Nanobody variants against Spiroplasma thioredoxin

A tryptophan just ahead of the active-site cysteines is the landmark of this site on Spiroplasma thioredoxin, its broad ring offering a surface for a binder to lean on. All structures and binding outcomes here come from computation, and none has been measured.

Target: MHNESKIKHINSITEVDQLLNSGKITVIDFSAEWCGPCKMLGPRFEKVANDTKHNNINFIKIDVDSAKELANKYEIQSIPTLIYFNKKGKEVKKTFGLVAEKDINNIIEEIEKEK

Starting nanobody: EVQLVESGGGLVQPGGSLRLSCAASGFSDLKRSPIHWVRRAPGKGEELVARILVFLGRTYYADSVKGRFTISADISKNTAYLQMNSLRVEDTAVYYCARNNVELGSPGDLNGRLHWGQGTLVTVSS

Numbering is sequential along each chain, with no antibody scheme, so that tryptophan is target W34. Edits are always in the binder. Each variant is made from and compared with the incumbent, the best design so far.

G108S changes a CDR3 glycine with no lasting target contact. Predicted affinity is essentially unchanged, and glycine stays. Serine finds no partner either, which probably explains the indifference.

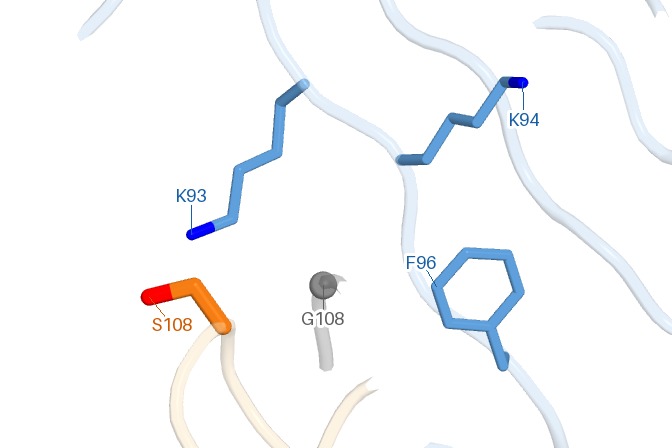
G108S, with the old residue gray, the new one orange, and target K93, K94 and F96 blue. Throughout, dashed lines are the polar contacts of just the one model drawn; the text counts only contacts that most of the models share.

K31R replaces a CDR1 lysine lying against target W34. Predicted affinity increases, making this the incumbent. Arginine touches the same tryptophan, and its flat guanidinium group may suit the ring better than lysine's amine.

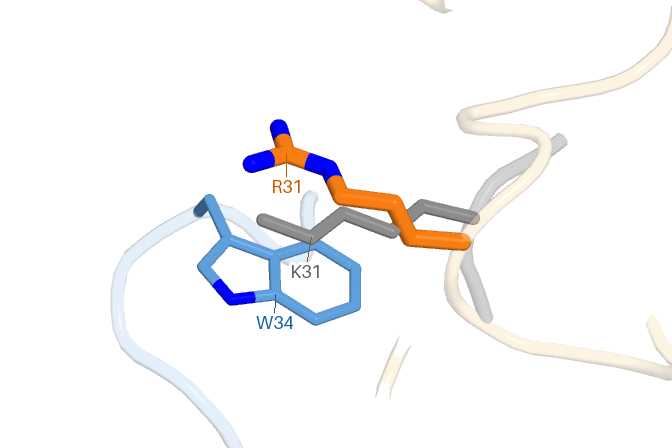
K31R beside target W34.

G105Y alters a CDR3 glycine whose backbone hydrogen-bonds to that of target L98. The edit is computed to be about neutral and is not kept. Tyrosine rests on target T95 and F96 without that bond, perhaps an even trade.

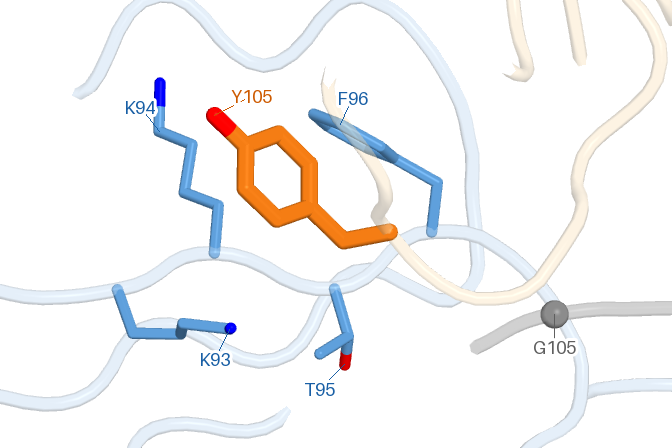
G105Y near target K93, K94, T95 and F96, with the old binder overlaid on the new pose.

R31N puts a short amide in place of the arginine on target W34. Predicted affinity decreases. Asparagine still reaches the ring, but likely offers it less, being smaller and uncharged.

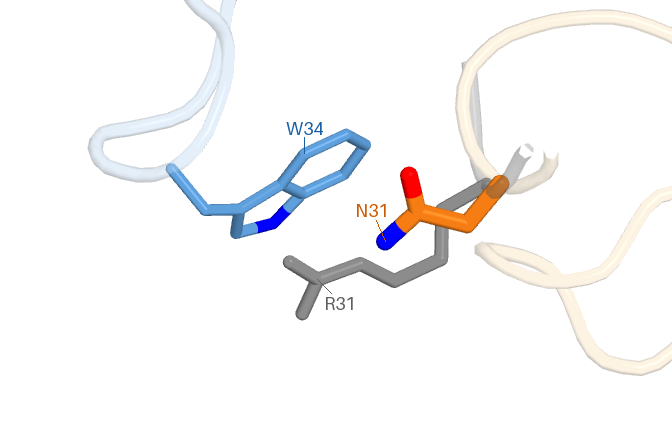
R31N beside target W34.

R31V tries a branched hydrophobic residue at the same contact with target W34. This is computed to be unfavorable, so arginine stays. Valine touches the tryptophan, but binder D29 no longer does. Together, these variants suggest a preference for a long, flat-tipped cation.

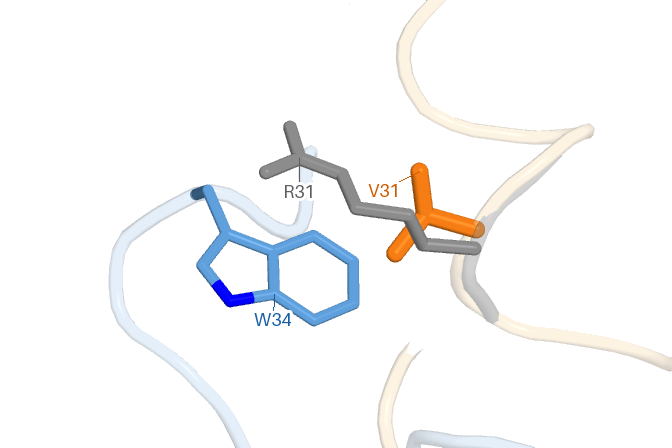
R31V beside target W34.

G112A adds a methyl group at a CDR3 position that does not engage the target. Predicted affinity holds level, and the incumbent stands. Alanine likewise makes no persistent contact.

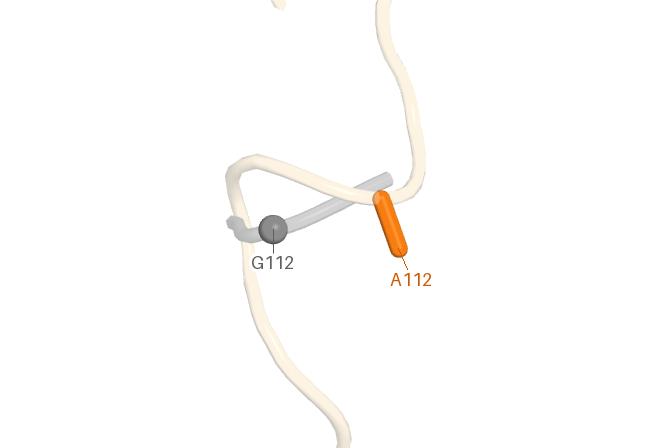
G112A, with no target residue near enough to draw.

R51T removes a CDR2 arginine that hydrogen-bonds to target Q77. The result is a decrease in predicted affinity, so R51 is retained. Threonine seems too short to reach the target, and binder L56 also loses its contact with target A71.

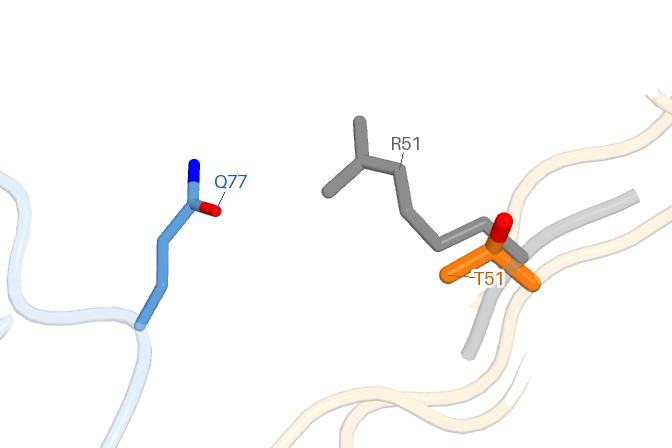
R51T near target Q77.

P34A replaces the binder's CDR1 proline, which sits against target Q77. The edit is computed to be favorable and joins K31R in the incumbent. Alanine has no stable contact itself, but the pose shifts. Binder R58 now lies against target E75 and hydrogen-bonds to the backbone of target I76. Binder R32 gains a hydrogen bond to the target W34 backbone, giving up its contact with target P37 and its backbone bond to target I79, while binder D29 leaves target W34. The benefit is probably indirect, with loss of the rigid proline letting the loops settle differently.

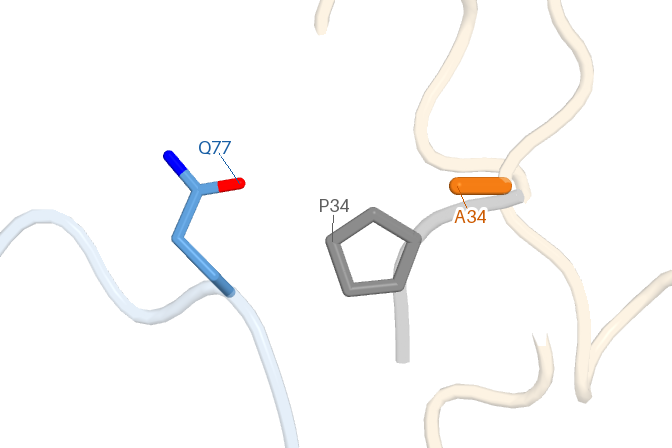
P34A near target Q77.

L56W/S106K changes both a CDR2 leucine resting on target helix residues K68 and A71 and a CDR3 serine that grazes target F96, G97 and L98. Predicted affinity decreases sharply, and neither edit is kept. The variant has no reliable pose from which to read contacts. Tryptophan might crowd the helix, but its effect cannot be separated from the lysine's.

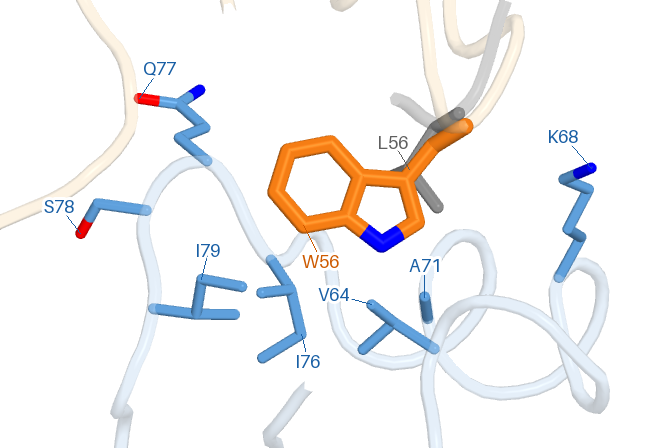
L56W with target residues including V64, K68, A71 and I76.

F55Y adds a hydroxyl to a CDR2 phenylalanine that nestles against target W34 and V64 and hydrogen-bonds through its backbone to target K68. This is computed to be strongly unfavorable and is dropped. The binder can no longer be placed with confidence. One plausible cause is the cost of burying a hydroxyl in a hydrophobic patch.

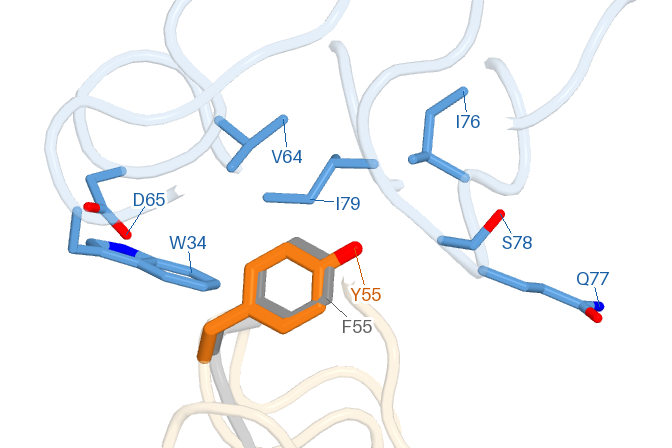
F55Y with target residues including W34, V64, D65 and I79.

V102G strips the side chain from a CDR3 valine whose backbone pairs with that of target I79. A large decrease in predicted affinity follows, so valine stays. No dependable pose emerges. Glycine could form the same hydrogen bond, so valine's role may be to hold the loop in an extended shape suited to pairing.

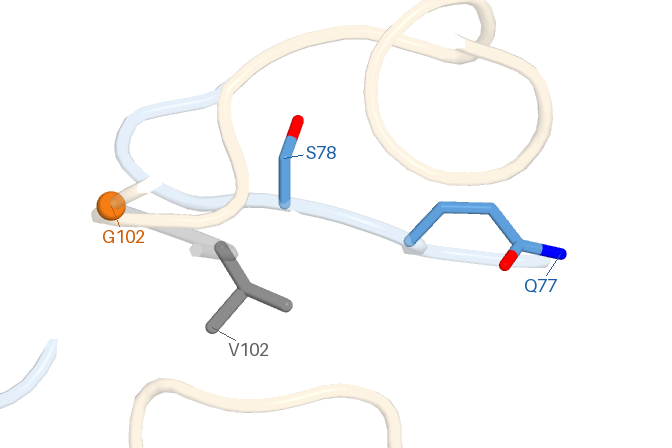
V102G overlaid on the earlier design's pose, near target Q77 and S78.

R58F replaces the CDR2 arginine that lies along target E75 and hydrogen-bonds to target N72 and the target I76 backbone. Predicted affinity decreases steeply, and the incumbent stands. Phenylalanine contacts target K68, A71 and N72, while binder L56 loses target K68 and binder L104 loses its backbone bond to target L98. Ring packing apparently cannot replace a charged hydrogen-bond donor on this polar surface.

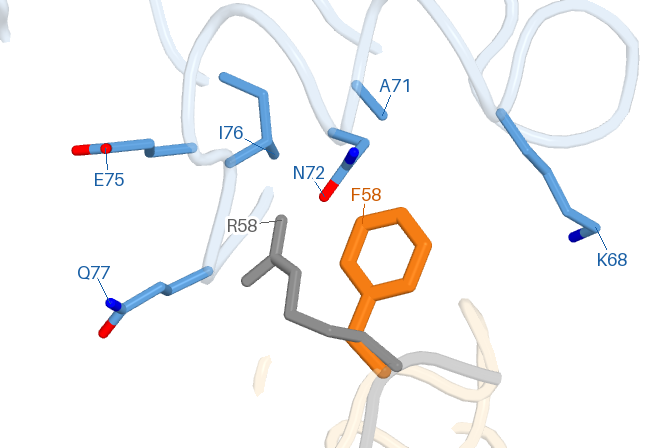
R58F with target residues including K68, A71, N72, E75 and I76.

N100R/G105Y edits two CDR3 residues, an asparagine without a regular target contact and a glycine that now only brushes target P37 and L98. Predicted affinity increases, and both edits enter the incumbent. R100 hydrogen-bonds to the backbone of target Q77, and Y105 covers target G36, P37 and M40 at the start of the active-site helix. Either or both could contribute. G105Y alone is neutral in the earlier variant, but that precedes the pose shift and places tyrosine elsewhere, so it does not settle the credit.

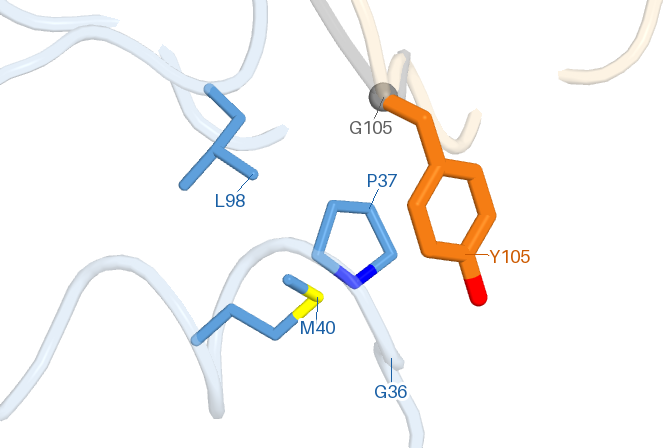
G105Y, from N100R/G105Y, with target G36, P37, M40 and L98.

F55W enlarges the CDR2 ring that now touches target W34, V64 and I79. It is computed to be unfavorable and is not adopted. The new tryptophan meets target W34 and Q77, but lacks the V64 and I79 contacts and the backbone bond to target K68. Binder V102 gains contact with target W34 as binder R31 loses it. The larger ring probably cannot sit where phenylalanine does.

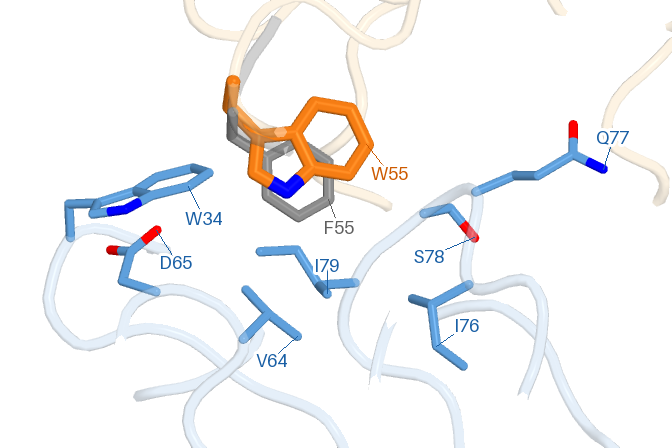
F55W with target residues including W34, V64, Q77 and I79.

Y105W swaps the CDR3 aromatic lying over target G36, P37 and M40. Predicted affinity hardly moves, so tyrosine stays. Tryptophan covers the same residues, though binder F55 loses touch with target I79. This patch seems to accept either large ring.

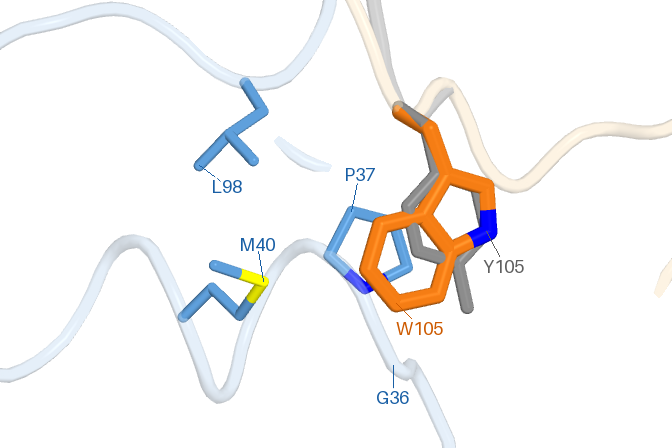
Y105W with target G36, P37, M40 and L98.

R32W replaces the CDR1 arginine that leans on target W34 and hydrogen-bonds to its backbone. The edit is computed to be highly unfavorable and is discarded. Tryptophan contacts target A32, W34 and I79, and binder R31 gains a salt bridge to target D65. However, the bond to the W34 backbone disappears, as does the one between binder R58 and target N72. Those losses may outweigh the added contacts.

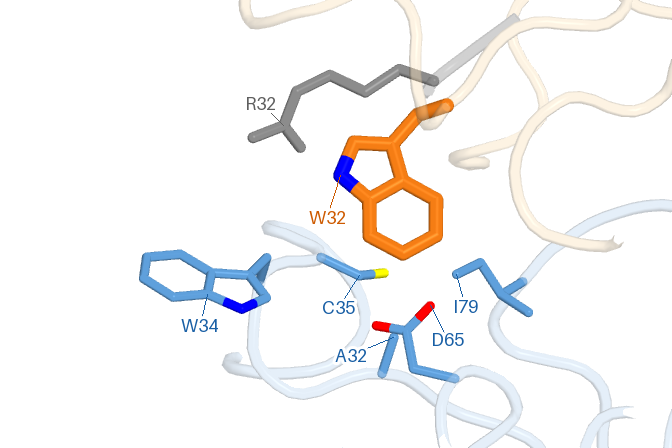
R32W with target A32, W34, C35, D65 and I79.

F55H puts a smaller, polar ring in place of the phenylalanine against target W34, V64 and I79. Predicted affinity decreases greatly, and phenylalanine remains. The pose is too uncertain to assign contacts. Taken with tyrosine and tryptophan, this suggests a patch that tolerates extra bulk poorly and these more polar rings even less.

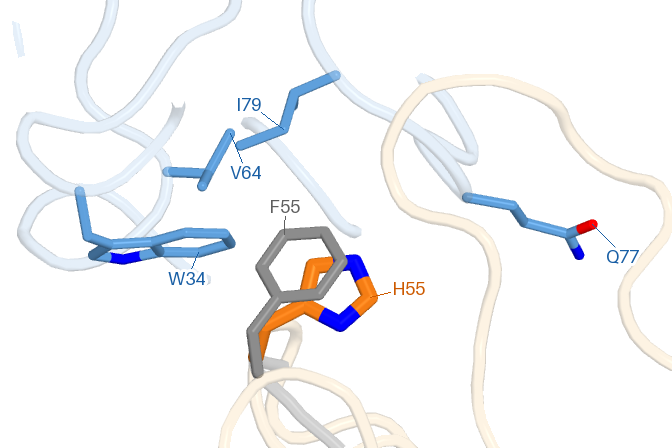
F55H with target W34, V64, Q77 and I79.

The best design overall is K31R/P34A/N100R/G105Y, with a confidently modelled interface and a large increase in predicted affinity over the start.

Final sequence: EVQLVESGGGLVQPGGSLRLSCAASGFSDLRRSAIHWVRRAPGKGEELVARILVFLGRTYYADSVKGRFTISADISKNTAYLQMNSLRVEDTAVYYCARRNVELYSPGDLNGRLHWGQGTLVTVSS

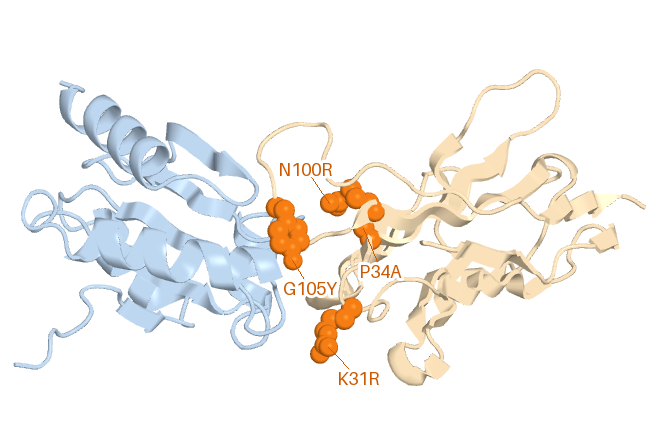
The final complex, with the target pale blue, the binder pale orange, and side chains that differ from the start as orange spheres.

The predictions favor a binder that surrounds target W34, with arginines at binder positions 31 and 32 and phenylalanine at 55 reaching the hydrophobic patch of target V64 and I79. On the polar stretch from target N72 to Q77, they favor long hydrogen-bond donors, namely arginines at binder positions 51 and 58. Alanine is preferred to proline at binder position 34, apparently for the pose it permits.

In CDR3, the favored design pairs the backbone of V102 with target I79 and that of L104 with target I79 and L98. It also combines arginine at 100 with a large aromatic at 105 over target G36, P37 and M40. The small edits at binder positions 108 and 112 make little computed difference. The predictions argue against short side chains at 31 and 51, aromatics at 32 and 58, a larger or more polar ring at 55, glycine at 102, and the L56W/S106K pair.